User: A tryptophan sits among arginines in a helix of this target, the FAD assembly factor SdhE from a Betaproteobacteria bacterium. The binder is an antibody Fv.

Target: MVTHTELNRMRWRCRRGMLENDLILTRFLDLRGEGITDQEVVALDRLLGLSDNELWDLLAGRQEPVDVAVKPLLDALRAI

Starting binder: VH: EVQLVESGGGLVQPGGSLRLSCAASEFNFSNYQFSWVRQAPGKGLEWVSVIGTGGQTNYADSVKGRFTISRDNSKNTLYLQMNSLRAEDTGVYYCARHERQTIDYWGQGTLVTVSS VL: DIQMTQSPSSLSASVGDRVTITCQASQDINNKLNWYQQKPGKAPKLLIFDATKLQTGVPSRFSASGSGTDFTFTISSLQPEDIATYYCHQSFDVPLTFGQGTRLEIK

A model of the two together, with the target as the first chain:
């Protein structure tokens, strides 16, 4: 379970500058709140390692991830 | 090339108000986050506020409740409304663009002087 | 709040010298550490981001290293145009805090 402080840091880390990505990530964190799972936190950290264009290609469904571990989070992000 | 031009600085008495503007050009304004960063005369840099692409805001504790950051994407302009100004608010105010979380470009600054 | 402690506060060196400036964060900042150069009367300029990455157009004599809480900025061969104040800055968490600055002078 993440603390309020940890959630706020994640919100800042998700604000990257590409509006499409930023809106999806912000809405996801708003919906999950402190209920975000440890698996989701790890997967999010991996996705935040990508460029904005690479992340958008995944979020828009133009590419599929090789890493199976991020797919549940990616599916949830695509549903938003 | 990225251009950020601040305006609206000036001399104001304590308790007064000023509104700073930052006109942006040569890039897609709506895709970036922006900060105001200030520098008191002879002192270091102090972050003041940031606004996200979706309008999300954060403020330094020293300015919360007194300053309001805003943006108008249709005018490619960032604003800082400064109310209840104090002598310690004196300084050069820079408009700063973020690439992700990192500030990558700065304007030339506009001087705000709060003095009796 | 994350405090950034920069050393030294000022420094004087000769052209051609190797210059080292350090920055310590009060907690792990996940390499979200940036270095800025501010020449007298000018706005700051980004030199290094993500602790080690050189910004486009910045001369290769500038470099940086470190991770976690301890970060180092280096000028391999000081040039006359490097007279400036240098700031470290963490962009890991709001408030986005700067170090106190290091004023660099040429002897």
């Amino acid at each position: 379970m993440v603390t309020h402080t940890e959630l706020n840091r994640m919100r800042w880390r998700c604000r990257r500058g590409m509006l499409e990505n930023d809106l999806i990530l912000t809405r996801f964190l708003d919906l999950r709140g402190e209920g975000i799972t440890d698996q989701e936190v790890v997967a999010l950290d991996r996705l935040l390692g990508l460029s904005d264009n690479e992340l958008w290609d995944l979020l828009a469904g133009r590419q599929e991830p090789v890493d199976v571990a991020v797919k549940p989070l990616l599916d949830a992000l695509r549903a938003i | 090339e990225v251009q950020l031009v601040e305006s609206g600085g000036g001399l104001v008495q304590p308790g007064g108000s000023l509104r700073l503007s930052c006109a942006a050009s040569e890039f897609n304004f709506s895709n970036y986050q922006f900060s105001w960063v200030r520098q008191a005369p002879g002192k270091g840099l102090e972050w003041v506020s940031v606004i996200g692409t979706g309008g999300q805001t954060n403020y330094a504790d020293s300015v919360k409740g007194r300053f309001t950051i805003s943006r108008d994407n249709s005018k490619n302009t960032l604003y800082l409304q400064m109310n209840s100004l104090r002598a310690e608010d004196t300084g050069v105010y820079y408009c700063a663009r973020h690439e992700r979380q990192t500030i990558d470009y700065w304007g030339q600054g506009t001087l705000v002087t709060v003095s009796s | 709040d994350i405090q950034m402690t920069q050393s030294p506060s000022s420094l004087s060196a000769s052209v051609g010298d190797r210059v080292t400036i350090t920055c310590q964060a009060s907690q792990d900042i996940n390499n979200k550490l940036n270095w800025y150069q501010q020449k007298p009367g000018k706005a700051p300029k980004l030199l290094i981001f993500d602790a080690t990455k050189l910004q486009t157009g910045v001369p290769s004599r500038f470099s940086a290293s470190g991770s976690g809480t301890d970060f180092t900025f280096t000028i391999s061969s000081l040039q006359p145009e490097d007279i400036a104040t240098y700031y470290c800055h963490q962009s890991f968490d709001v408030p986005l805090t700067f170090g106190q600055g290091t004023r660099l002078e040429i002897k």

How do they meet?

Reply: Every structure here, and every gain, loss or tie, is computed rather than measured. I number the heavy chain (HC) and light chain (LC) sequentially, and residues without either prefix belong to the target.

Trp12 lies against HC Val50, HC Gln101, LC Val94 and LC Leu96. Arg15, in the following loop, hydrogen bonds with HC Gln33, Gln56 and Asn58. The reference is always the best design so far, beginning with this one.

User: Is the mutant with HC N58D and LC F92S worse at binding than the reference?

Reply: No, it is predicted to be equivalent. In CDR-H2, HC Asp58 turns a hydrogen bond with Arg15 into a salt bridge. In CDR-L3, the smaller LC Ser92 still grazes Trp12 and Arg13 but no longer reaches Arg9. The swaps could be neutral or could cancel, and neither is kept.

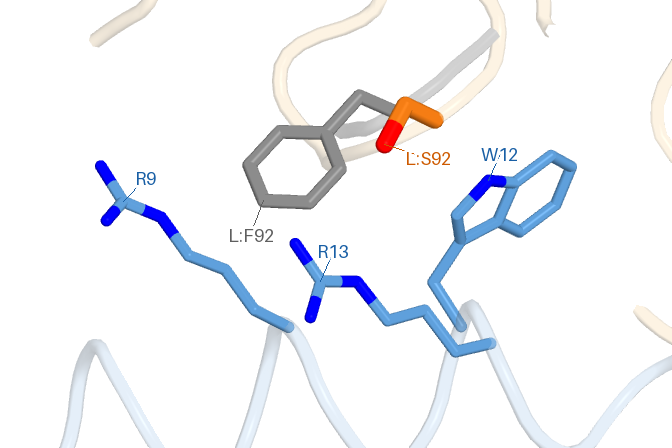
LC F92S beside Arg9, Trp12 and Arg13, with the old side chain gray, the new one orange and target residues blue. Throughout, dashed lines are the polar contacts of just the one model drawn; some don't hold up in repeat predictions, and the text doesn't count them.

User: Imagine a version that differs only by LC N30E. How would its affinity compare?

Reply: Its predicted affinity is higher. Neither side chain holds a steady target contact from this CDR-L1 position, so contacts don't explain the gain. A negative charge may simply suit such an arginine-rich surface. This mutant becomes the reference.

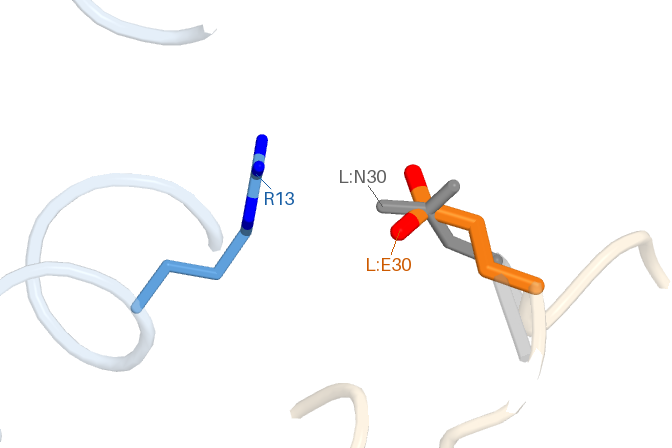
LC N30E, shown with the target's Arg13.

User: What is the binding consequence of HC G54I with LC V94P?

Reply: Improvement, as modelled. HC Gly54 only skims Leu19 and Leu23, whereas isoleucine rests against Leu23 and Thr26, plausibly burying nonpolar helix surface. LC Pro94 meets Trp12 as the valine does, and LC Glu30 gains a salt bridge with Arg9. The credit can't be divided between the swaps, and both carry forward.

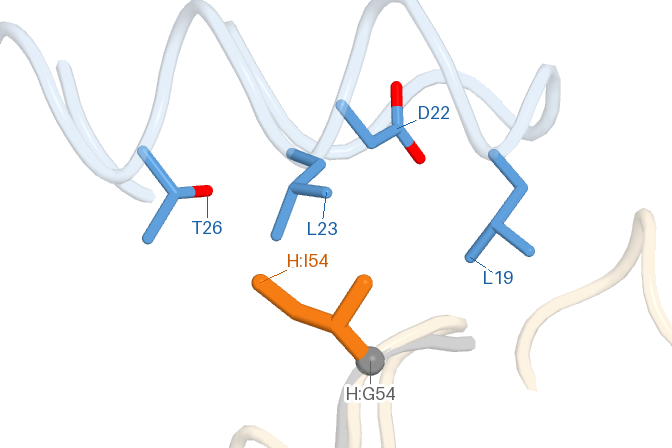
HC G54I beside the target's Leu19, Asp22, Leu23 and Thr26.

User: True or false: with HC Q33T, the binder no longer binds as well as the reference.

Reply: True, it is predicted to bind far less well. From CDR-H1, HC Gln33 leans on Trp12 and Arg15 and hydrogen bonds to Arg15's side chain and backbone. Threonine seems too short for this and only brushes them. The salt bridge from LC Glu30 to Arg9 also disappears, as does one the reference makes from HC Arg100 to the target's Asp52.

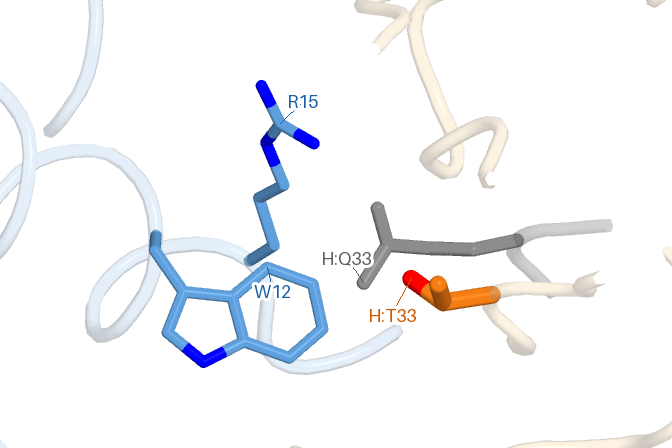
HC Q33T beside the target's Trp12 and Arg15.

User: Is the HC Q33E mutant worse at binding than the reference?

Reply: Yes, it is predicted to be worse. Glutamate keeps the length and forms a salt bridge with Arg15, but it cannot donate a hydrogen bond to the backbone, and it puts its charge near Asp22. It also loses touch with Trp12, as does HC Val50. A neutral amide appears to suit this mixed-charge spot better.

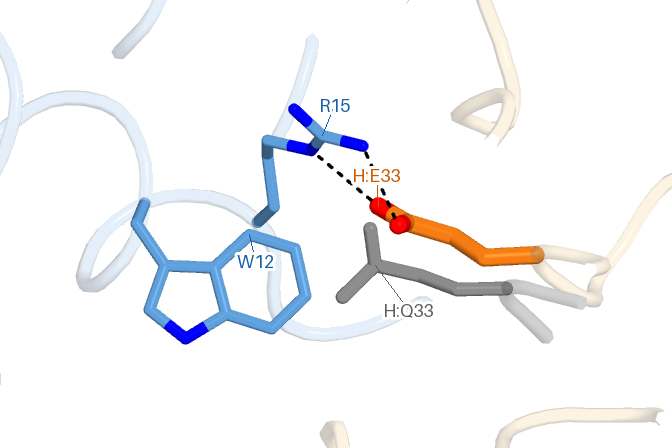
HC Q33E beside the target's Trp12 and Arg15.

User: Suppose the only difference is HC I54L. How would affinity compare?

Reply: It is expected to be roughly unchanged. Leucine covers Leu23 and Thr26 and adds Leu19, while the LC Glu30 salt bridge drops out. The patch seems to accept either branched hydrophobic shape. The reference keeps isoleucine.

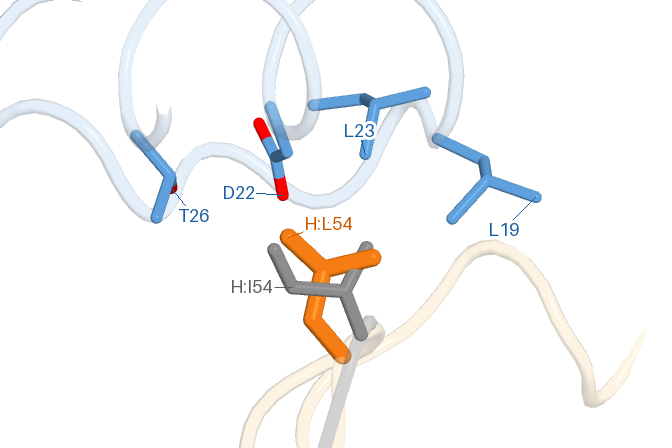
HC I54L beside the target's Leu19, Asp22, Leu23 and Thr26.

User: What verdict describes the effect of HC T53I on binding?

Reply: Improvement, by prediction. HC Thr53 touches Gly17 and hydrogen bonds to Asp22. Isoleucine gives up that bond and fits against Gly17, Met18 and Asp22, so broader packing probably outweighs the hydroxyl.

The gain comes even though HC Gln33 loses its packing against Arg15, HC Gln101 its bond to the Arg13 backbone, and LC Glu30 its salt bridge. This is the new reference.

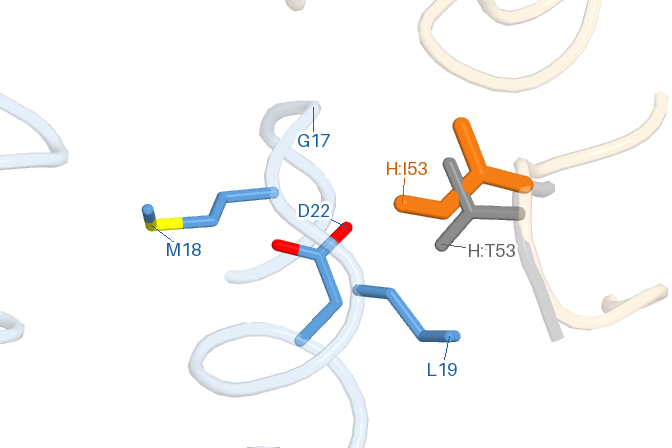
HC T53I beside the target's Gly17, Met18, Leu19 and Asp22.

User: True or false: HC R100T leaves the binder binding less well than the reference.

Reply: True, predicted binding is weaker. In CDR-H3, HC Arg100 lies along Arg16 despite their like charges and forms a salt bridge with the target's Asp52. Threonine keeps the Arg16 contact and removes the repulsion, but loses the bridge. New backbone hydrogen bonds involving HC Gln101 and LC Phe92 evidently don't compensate.

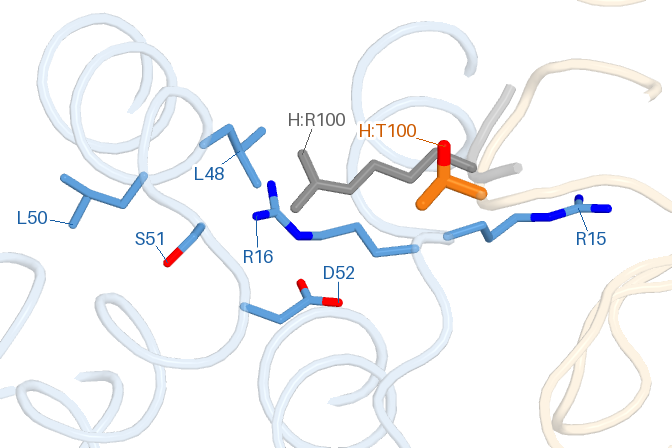
HC R100T with nearby target residues, including Arg15, Arg16 and Asp52.

User: Does the HC R100V mutant bind worse than the reference?

Reply: Yes, far worse in the prediction. Valine makes no salt bridge and only glances off Trp12, Arg15, Arg16 and Gly17, while LC Asp93 loses contact with Arg9. It is about threonine's size, so its larger penalty may reflect a nonpolar group among charges and the looser fit against Arg16.

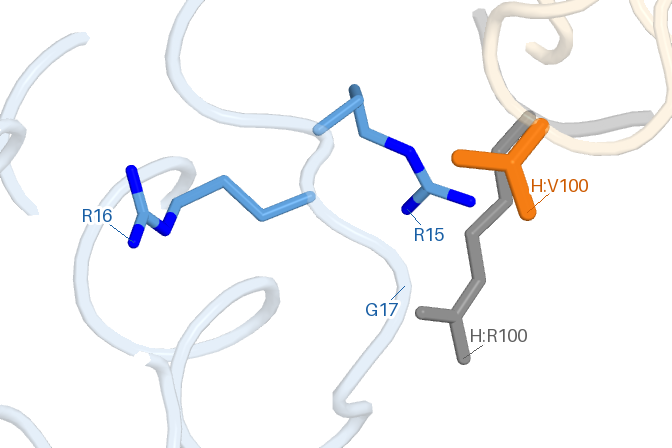
HC R100V near the target's Arg15, Arg16 and Gly17, with the old binder laid onto the new pose.

User: Picture the reference with just HC G52P. How would its affinity compare?

Reply: The computed affinity is much lower. HC Gly52 hardly meets Arg15, and proline presses against it. But HC Gln33 loses its bond to that arginine's side chain, HC Ile53 leaves Met18 and Asp22, and LC Glu30 comes near the like-charged Asp45. The ring probably crowds the site or distorts CDR-H2.

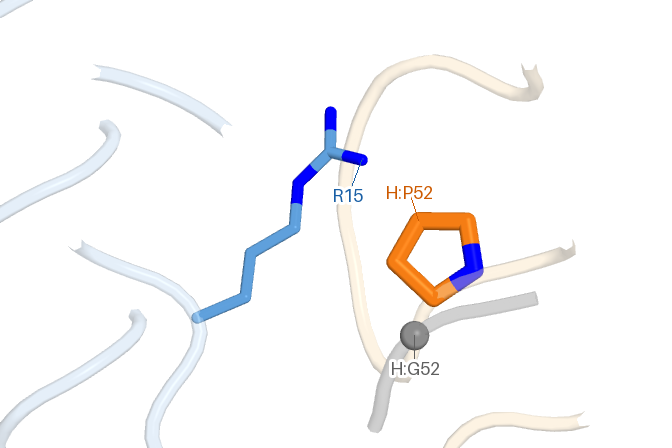
HC G52P beside the target's Arg15.

User: Give me the binding consequence of LC Q27S.

Reply: None, as predicted. LC Gln27 in CDR-L1 has only a marginal contact with Arg9, and serine has no lasting contact at all, so there is apparently little to lose. The reference stays.

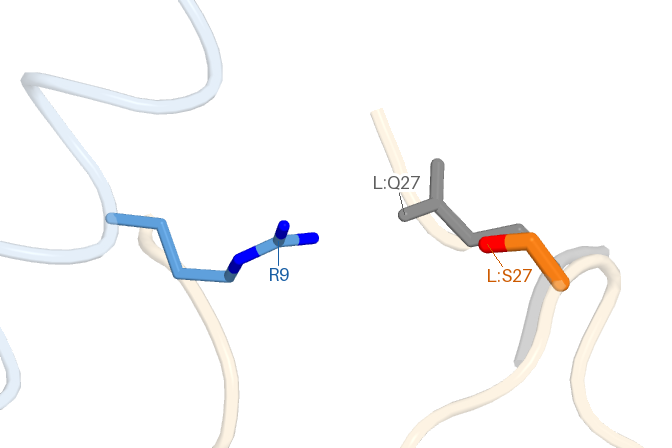
LC Q27S, shown with the target's Arg9.

User: True or false: with HC Q33Y, binding falls short of the reference.

Reply: True, and by a wide predicted margin. The mutant has no reliable modelled placement, so I can't describe its contacts. A bulky ring is presumably a poor substitute for the slender glutamine that touches Trp12 and bonds to Arg15.

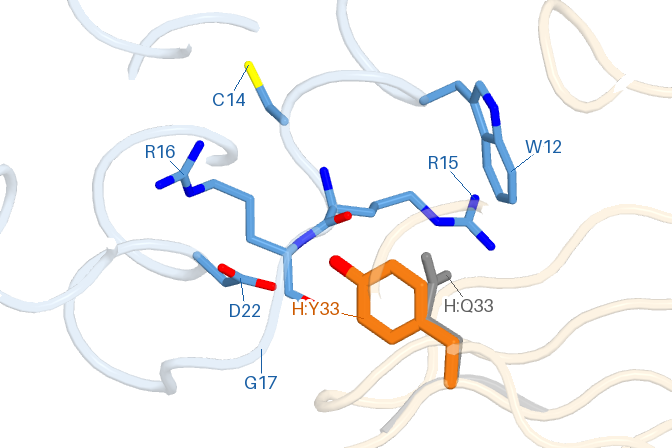
HC Q33Y laid onto the earlier design's pose, near the target's Trp12, Arg15, Arg16 and Asp22.

User: Is the mutant combining HC I51F and HC H98Y worse at binding?

Reply: Yes, it is predicted to be far worse. HC Phe51, like the isoleucine, scarcely reaches Arg15, while HC Tyr98 sits against Trp12 more fully than the histidine. Meanwhile HC Ile53 trades Met18 and Asp22 for Leu19. The added bulk may disturb the loops, but neither swap can be blamed individually.

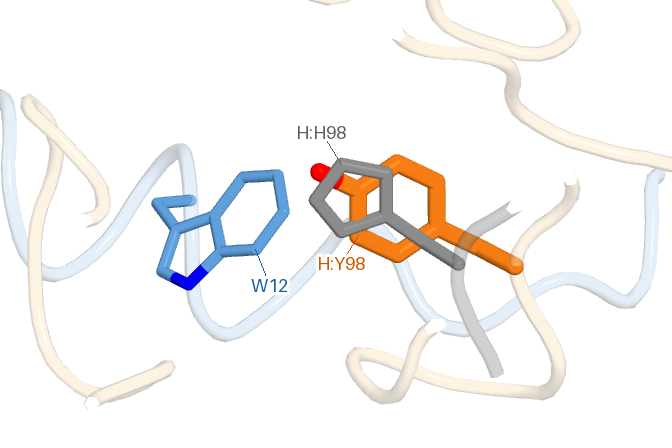
HC H98Y beside the target's Trp12.

User: If the binder differs only by HC G52Q, how would affinity compare?

Reply: Much lower affinity is predicted. Where glycine just grazes Arg15, glutamine hydrogen bonds to the Asn8 backbone and contacts Arg11 and Trp12, with the binder in a shifted pose. As with proline, HC Gln33 loses its bond to the Arg15 side chain, and HC Ile53 leaves Met18 and Asp22. Both mutants suggest that the original arrangement has little room for a side chain here.

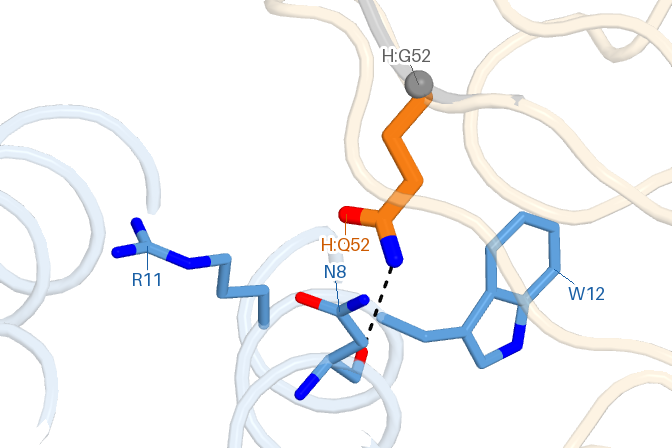
HC G52Q near the target's Asn8, Arg11 and Trp12, with the old binder laid onto the new pose.

User: What does HC R100G do to binding?

Reply: Decline, and a large one as computed. Glycine gives up both the salt bridge to the target's Asp52 and the packing along Arg16, leaving only faint contact with Arg15 and Arg16. It may also make CDR-H3 floppier.

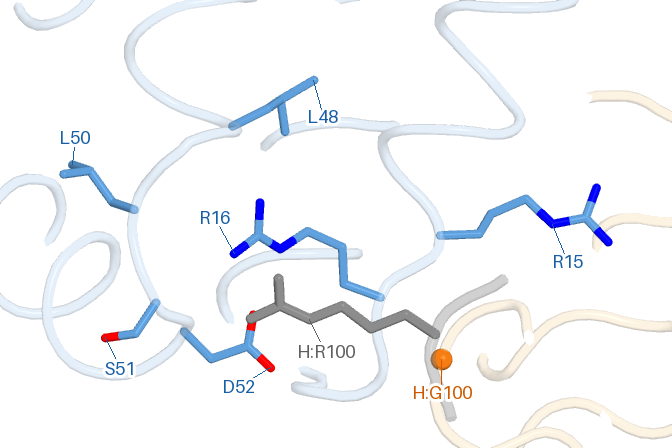
HC R100G with nearby target residues, including Arg15, Arg16 and Asp52.

User: True or false: with LC D93E and LC L96K, the binder no longer matches the reference.

Reply: True, its predicted binding is far weaker. In the reference, LC Asp93 lies against Arg9 and LC Leu96 against Trp12, but the mutant finds no trustworthy pose. A lysine charge in the tryptophan's nonpolar surroundings is a plausible cause, though the swaps aren't tested separately.

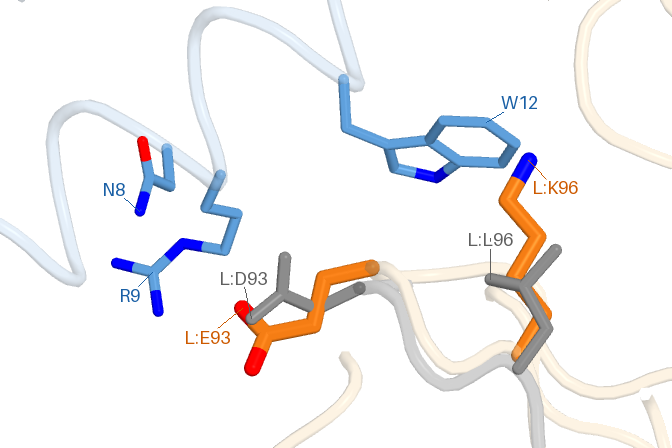
LC D93E and L96K laid onto the earlier design's pose, near the target's Asn8, Arg9 and Trp12.

User: Is the HC R100D mutant worse at binding than the reference?

Reply: Yes, far worse by prediction. Aspartate might seem a natural partner for Arg16, but it loses that contact and sits near the target's Asp52, replacing an attraction with a repulsion. The local partner appears to matter more here than the site's abundance of arginines.

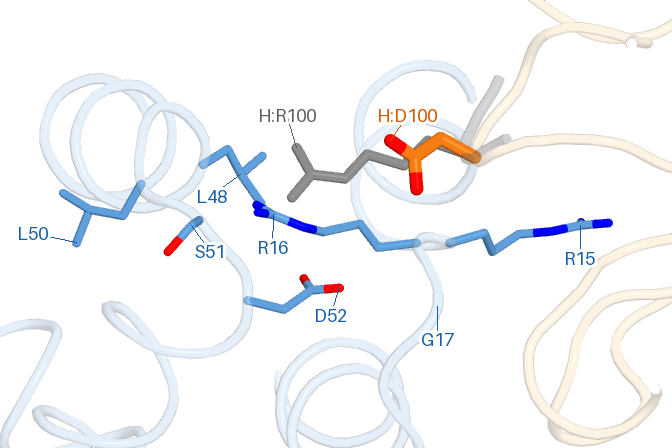
HC R100D with nearby target residues, including Arg16, Gly17 and Asp52.

User: Which design comes out best overall?

Reply: The one carrying HC T53I, HC G54I, LC N30E and LC V94P. It is predicted to bind far better than the start, with a confidently modelled interface.

Final binder: VH: EVQLVESGGGLVQPGGSLRLSCAASEFNFSNYQFSWVRQAPGKGLEWVSVIGIIGQTNYADSVKGRFTISRDNSKNTLYLQMNSLRAEDTGVYYCARHERQTIDYWGQGTLVTVSS VL: DIQMTQSPSSLSASVGDRVTITCQASQDIENKLNWYQQKPGKAPKLLIFDATKLQTGVPSRFSASGSGTDFTFTISSLQPEDIATYYCHQSFDPPLTFGQGTRLEIK

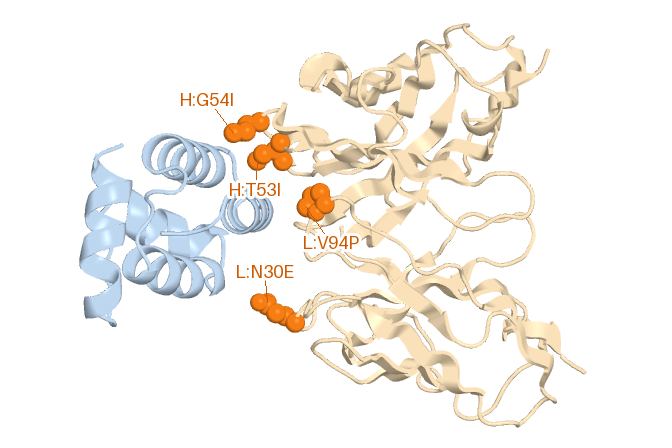
The whole final complex, with the target pale blue, the binder pale orange and side chains that differ from the start as orange spheres.

User: So what does this target want from a binder?

Reply: The predictions favor a largely nonpolar cradle for Trp12, formed by HC Val50, LC Pro94 and LC Leu96, with HC Gln101 and LC Ser91 bonding to its backbone. Arg15 is held by polar groups at HC positions 33, 56 and 58, and glutamine beats every alternative tried at 33.

They also favor branched hydrophobic side chains at HC 53 and 54, covering Gly17, Met18, Asp22, Leu23 and Thr26. At HC 100 they prefer a long, positive arginine that lies along Arg16 and reaches the target's Asp52. Glutamate helps at LC 30, although its salt bridge is not a dependable explanation.

They argue against replacing HC Gly52, shortening or reversing the charge at HC 100, and putting a short, acidic or bulky residue at HC 33. Less certainly, since the evidence comes from paired swaps, they discourage extra aromatic bulk at HC 51 and 98 and a charge at LC 96.